Biochemist: A lone tryptophan sits in a helix at our site on YozC, an uncharacterized Bacillus subtilis protein, alongside strands rich in aromatic residues.

The target is: MIHKNWLEKETIKKVKCVQTNAKKYIVNRVLTPGKEYEVKNETEEFLFVVDNTNKVGGYYKEYFEEM

The starting nanobody is: QLQLVESGGGLVQAGGSMRLSCAASGSITGYFMGWHRQAPGKQRELVAAIRGGSAVYDDSVKGRFTISRDNTKNTVYLQMNSLKVEDTAVYYCARLKIFSLDVDYWGQGTQVTVSS

Structure prediction before any mutation:
């Protein structure tokens, strides 16, 4: 797994998925509304979370709310 | 079939700077583009990724490396400053998936060697 360092990195924060249809993309196969996710990295636009596939993915912040 | 061709690698002294380029033969719009590296005896690791104007970095390179892209030239760059001996690796350009950090296409790699 070539992004293993980010997967095993200390979690920065947790966020809650609140929607899966935003920014012209539907991500309901890899995120579930109501579920909490561990953030491993962040940009201004994206949160990098361990998604439902147990891999790190980069998702628009609009899918989440802070906890 | 997308081709990614890296250039700009070579030998540099510690504390020095180097800029890598990655020319893409096809569309990279809408994808994360990444730079990965593989040091001798280690696994290939993601160093930086960029999508649109948003760049993200591995902790080991934050503040020293800058990933950028020029969409008019279909080219991704990695500016490496304050280089350390532990940055010695083969550096690979990659096109990632839209959300996943999994790699769809790899470049051939370019060697960066940092001497003390």
């Amino acid at each position: 797994m070539i992004h293993k360092n980010w997967l095993e990195k200390e979690t920065i924060k947790k966020v809650k998925c609140v929607q899966t249809n935003a920014k012209k993309y539907i991500v309901n196969r890899v995120l579930t509304p109501g579920k909490e996710y561990e953030v491993k990295n962040e940009t201004e636009e994206f949160l990098f979370v361990v998604d439902n596939t147990n891999k790190v993915g980069g998702y628009y912040k609009e899918y989440f709310e802070e906890m | 079939q997308l081709q990614l061709v890296e250039s700009g690698g070579g030998l540099v002294q510690a504390g020095g700077s180097m800029r890598l380029s990655c020319a893409a033969s096809g569309s990279i719009t809408g994808y994360f583009m990444g730079w990965h590296r593989q040091a001798p005896g280690k696994q290939r690791e993601l160093v930086a990724a960029i999508r649109g104007g948003s760049a993200v970095y591995d902790d080991s390179v934050k503040g020293r490396f800058t990933i950028s892209r020029d969409n008019t030239k279909n080219t991704v760059y990695l500016q490496m400053n304050s280089l350390k001996v532990e940055d010695t690796a083969v550096y690979y350009c990659a096109r990632l998936k839209i959300f996943s950090l999994d790699v769809d296409y790899w470049g051939q790699g370019t060697q960066v060697t940092v001497s003390s």

Structural biologist: I number each chain sequentially, without an antibody scheme. The structures and binding effects are computed, not measured, and may be mistaken.

Biochemist: What does F32W+R51F do? In the binder's CDR1, F32 rests against target F46, F48 and G58, while R51 in CDR2 meets target F46.

Structural biologist: The pair is predicted to strengthen binding greatly and becomes the baseline. W32 keeps target F46 and F48 but loses G58, and F51 lies against F46. More aromatic surface probably suits this phenylalanine patch, though neither substitution can take the credit alone.

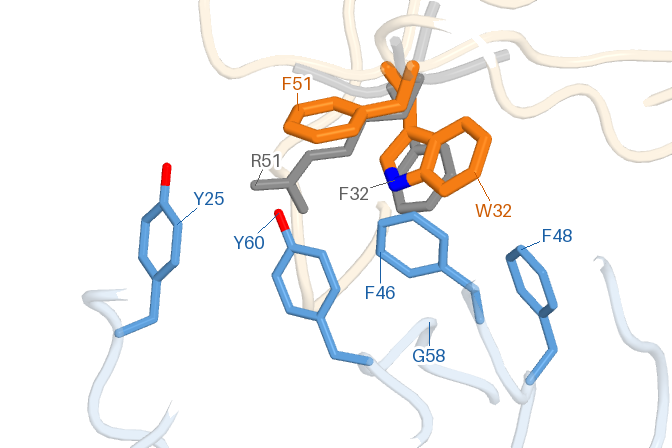
F32W+R51F near target F46 and F48, with old side chains gray, new ones orange and target residues blue. Dashes in these pictures mark polar contacts in a single prediction; the text goes by what most predictions agree on, which may be fewer bonds.

Biochemist: And D104E, in CDR3? D104 has no stable contact with the target.

Structural biologist: It is expected to hurt badly, so D104 stays. E104 finds no steady partner either. Elsewhere, binder V56 loses target N41 and binder I98 loses target Y60, but local contacts don't explain why.

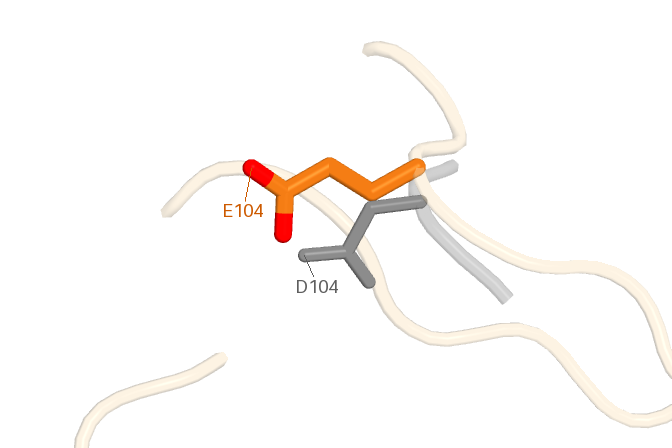
D104E, with no target residue close enough to draw.

Biochemist: I98 in CDR3 touches target Y25 and Y60. What about I98W?

Structural biologist: The prediction is much weaker binding. W98 retains only Y25, and the binder loses contacts with target W6 and N41. The bulky ring may shift how the whole nanobody sits.

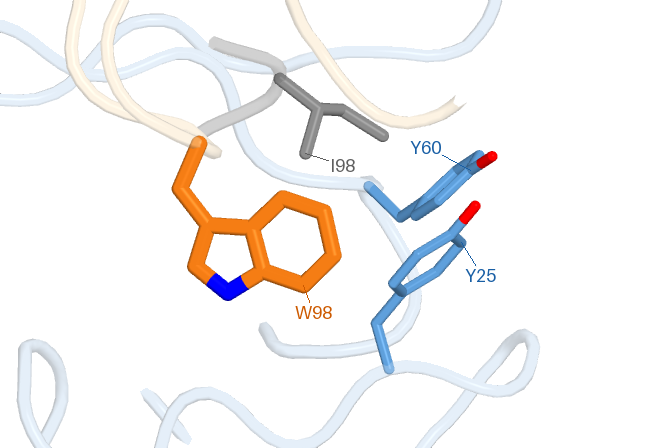
I98W beside target Y25 and Y60.

Biochemist: Binder F51 leans on target F46. How does F51I fare?

Structural biologist: That substitution is predicted to weaken binding. I51 still reaches F46, while binder L101 loses target H3. A flat ring plausibly fits against F46 better than a branched chain.

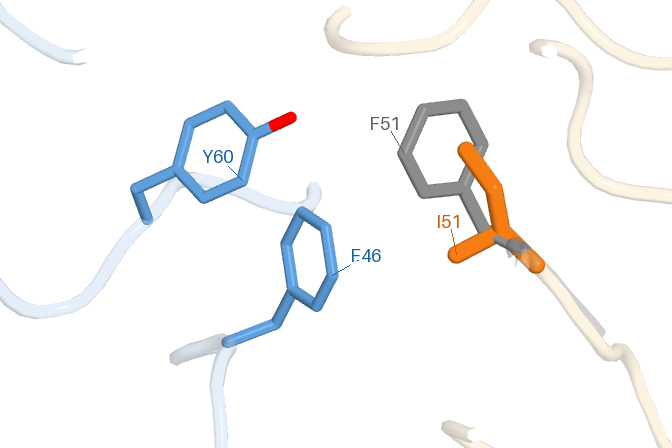
F51I with target F46 and Y60.

Biochemist: The binder's V56, in CDR2, nestles among target W6, N41, T43 and F48. What happens with V56A?

Structural biologist: Binding is expected to weaken sharply. Alanine reaches only F48, so removing two methyl groups probably leaves that space underfilled.

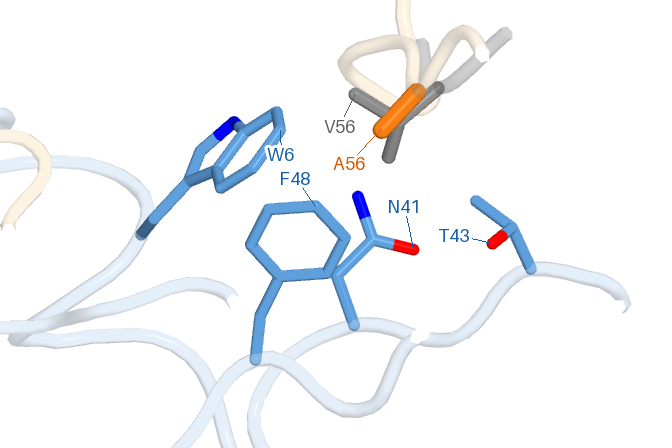
V56A among target W6, N41, T43 and F48.

Biochemist: And V56T+D102W? That changes the same valine, plus a CDR3 aspartate that forms a salt bridge with target K55.

Structural biologist: Together they are expected to hurt greatly. This variant cannot be placed reliably on the target, so its contacts are unknown. Burying a hydroxyl, losing the charge pair or adding bulk could each contribute.

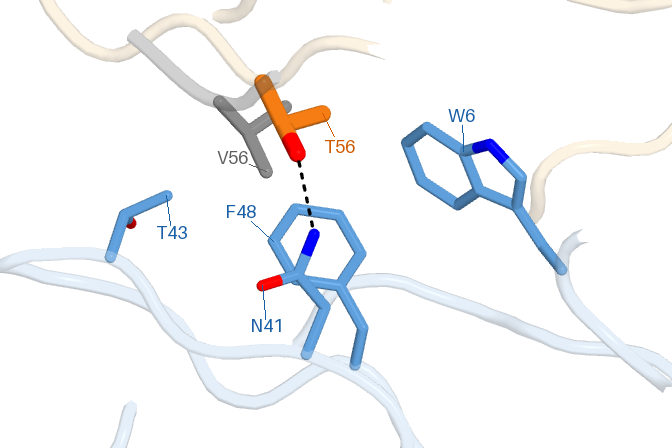
V56T with target W6, N41, T43 and F48.

Biochemist: D58 in CDR2 hydrogen-bonds to target W6. What does D58L do?

Structural biologist: Weaker binding is predicted. Leucine only grazes target H3, and binder L46 also loses its packing against W6. A hydrocarbon side chain cannot accept the hydrogen bond, which may account for the cost.

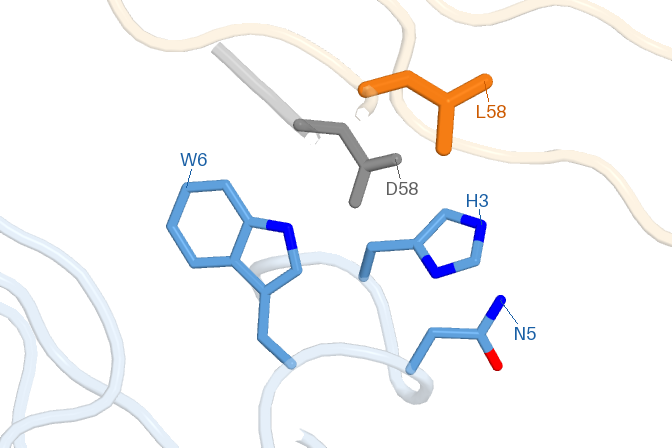
D58L near target H3, N5 and W6.

Biochemist: Back at binder F51, against target F46, what about F51W?

Structural biologist: It is predicted to weaken binding substantially. No trustworthy arrangement of the complex emerges. Tryptophan may simply be too large; taken with isoleucine, it suggests that both size and shape matter here.

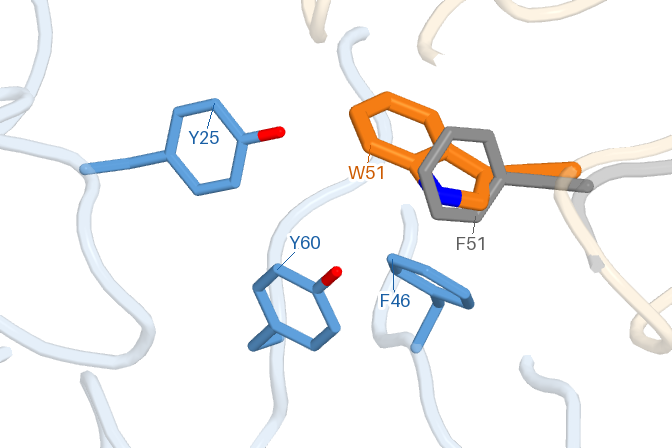
F51W with target Y25, F46 and Y60.

Biochemist: A55 in CDR2 just brushes target T43. And A55Q?

Structural biologist: Predicted binding is essentially unchanged, and the baseline keeps alanine. Glutamine also only skims T43, so its extra length apparently finds little to engage.

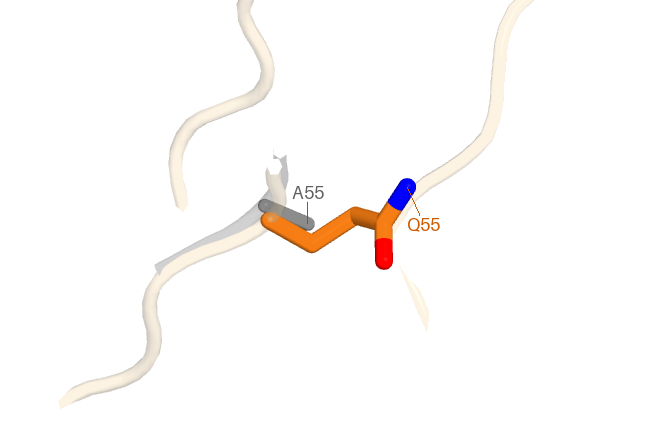
A55Q, with no target residue near enough to show.

Biochemist: F99 in CDR3 contacts target Y25, V27, Y59 and Y60, and its backbone hydrogen-bonds to that of G58. What follows from F99K?

Structural biologist: A large loss of binding is expected. The modelled placement is too uncertain to give contacts, but a flexible, charged chain seems a poor replacement for a ring in this largely aromatic pocket.

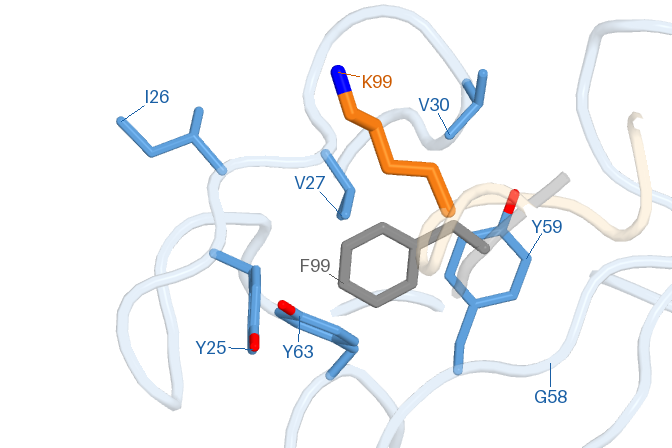
F99K near target Y25, V27, G58 and Y59.

Biochemist: L96, also in CDR3, makes glancing contact with target H3. How does L96M compare?

Structural biologist: It is expected to help slightly, and it joins the baseline. M96 has no persistent target contact, so the contacts leave this small gain unexplained.

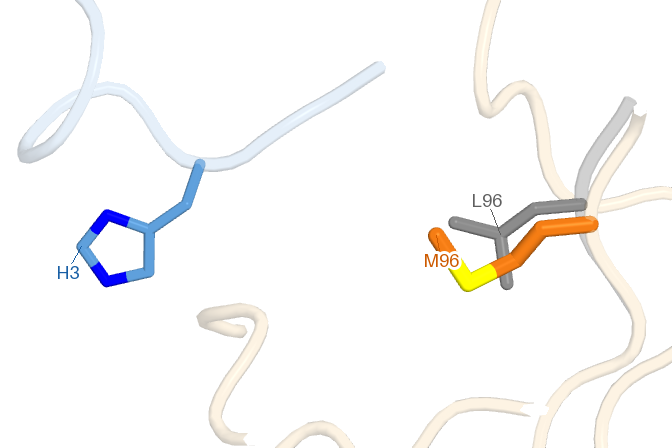
L96M near target H3.

Biochemist: What about I98L, where the binder's isoleucine meets target Y25 and Y60?

Structural biologist: This variant is predicted to strengthen binding and becomes the baseline. L98 keeps Y25 and trades Y60 for target F46. Moving the branch point probably lets it reach that patch without tryptophan's bulk.

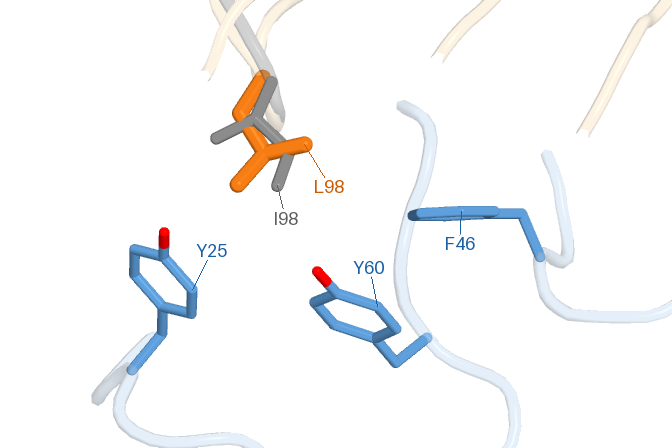
I98L with target Y25, F46 and Y60.

Biochemist: Binder V56 still sits among target W6, N41, T43 and F48. What does V56I do?

Structural biologist: It is expected to hurt severely. I56 keeps only W6 and F48, and neighbouring binder residues S54, Y57 and D58 lose their hydrogen bonds to target E45, N41 and W6, respectively. One extra carbon may displace the loop. Since alanine also fares poorly, the space seems closely matched to valine.

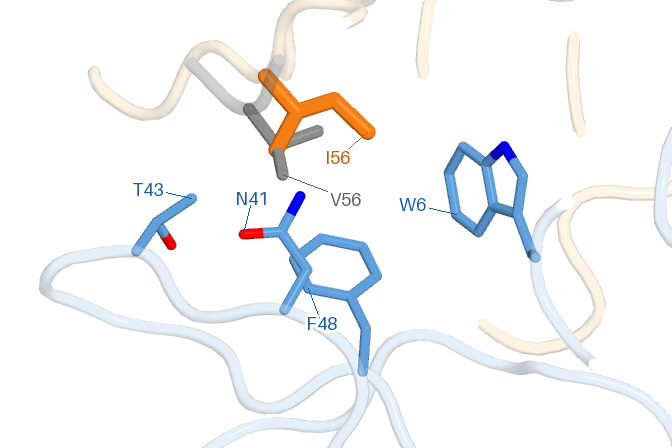
V56I among target W6, N41, T43 and F48.

Biochemist: L101 in CDR3 lies against target H3, F48 and G57. And L101T?

Structural biologist: Binding is predicted to weaken markedly. T101 touches target I2, H3 and V56, hydrogen-bonding to the latter two, but gives up F48 and G57. The new polar contacts apparently cannot repay the lost hydrophobic packing, perhaps because they merely replace bonds to water.

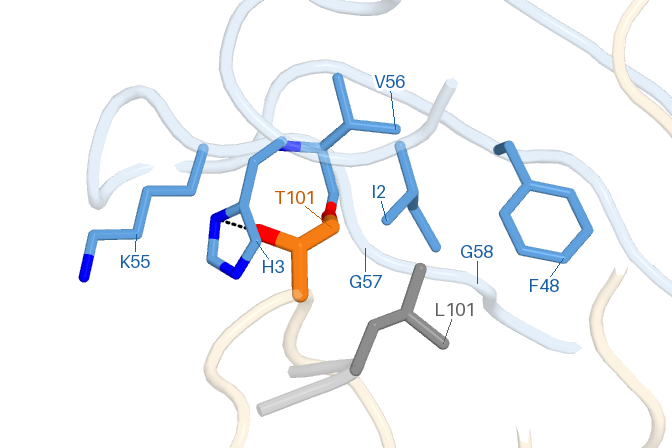
L101T near target I2, H3, F48, V56 and G57.

Biochemist: What about F99Y, where the binder's ring meets target Y25, V27, Y59 and Y60?

Structural biologist: That is expected to hurt, though less than lysine. Y99 keeps the backbone bond to target G58 and most of the packing but loses Y60, while binder L98 loses target F46. Accommodating the hydroxyl may nudge CDR3 aside.

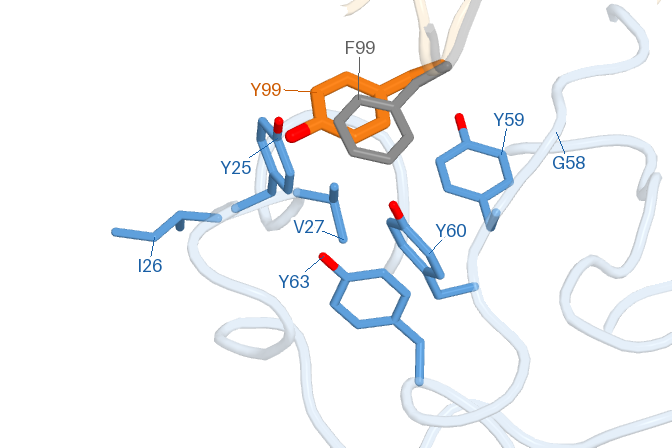
F99Y with target Y25, V27, G58, Y59 and Y60.

Biochemist: Which design comes out best overall?

Structural biologist: The one carrying F32W+R51F+L96M+I98L, which is predicted to bind far more strongly than the start and has a confidently modelled interface.

Its sequence is: QLQLVESGGGLVQAGGSMRLSCAASGSITGYWMGWHRQAPGKQRELVAAIFGGSAVYDDSVKGRFTISRDNTKNTVYLQMNSLKVEDTAVYYCARMKLFSLDVDYWGQGTQVTVSS

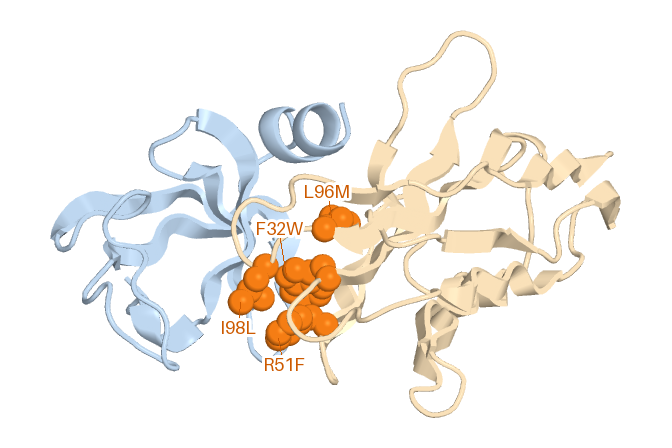
The final complex, with the target pale blue, the binder pale orange and side chains that differ from the start as orange spheres.

Biochemist: So what does this target want from a binder?

Structural biologist: The predictions favor closely fitted hydrophobic side chains around target F46 and F48: aromatics at binder positions 32 and 51, valine at 56, and leucines at 98 and 101. They prefer phenylalanine at binder 99, among the target's tyrosines. Around that core, they favor keeping binder D58 hydrogen-bonded to target W6. The best design also retains salt bridges from binder D59 and D102 to target K9 and K55, though neither is tested alone.

They disfavor tryptophan at binder 51 or 98, resizing the valine at 56, and adding polarity at 99 or 101. Even conservative substitutions such as V56I and D104E carry large predicted costs, so chemical similarity alone is a poor guide to fit.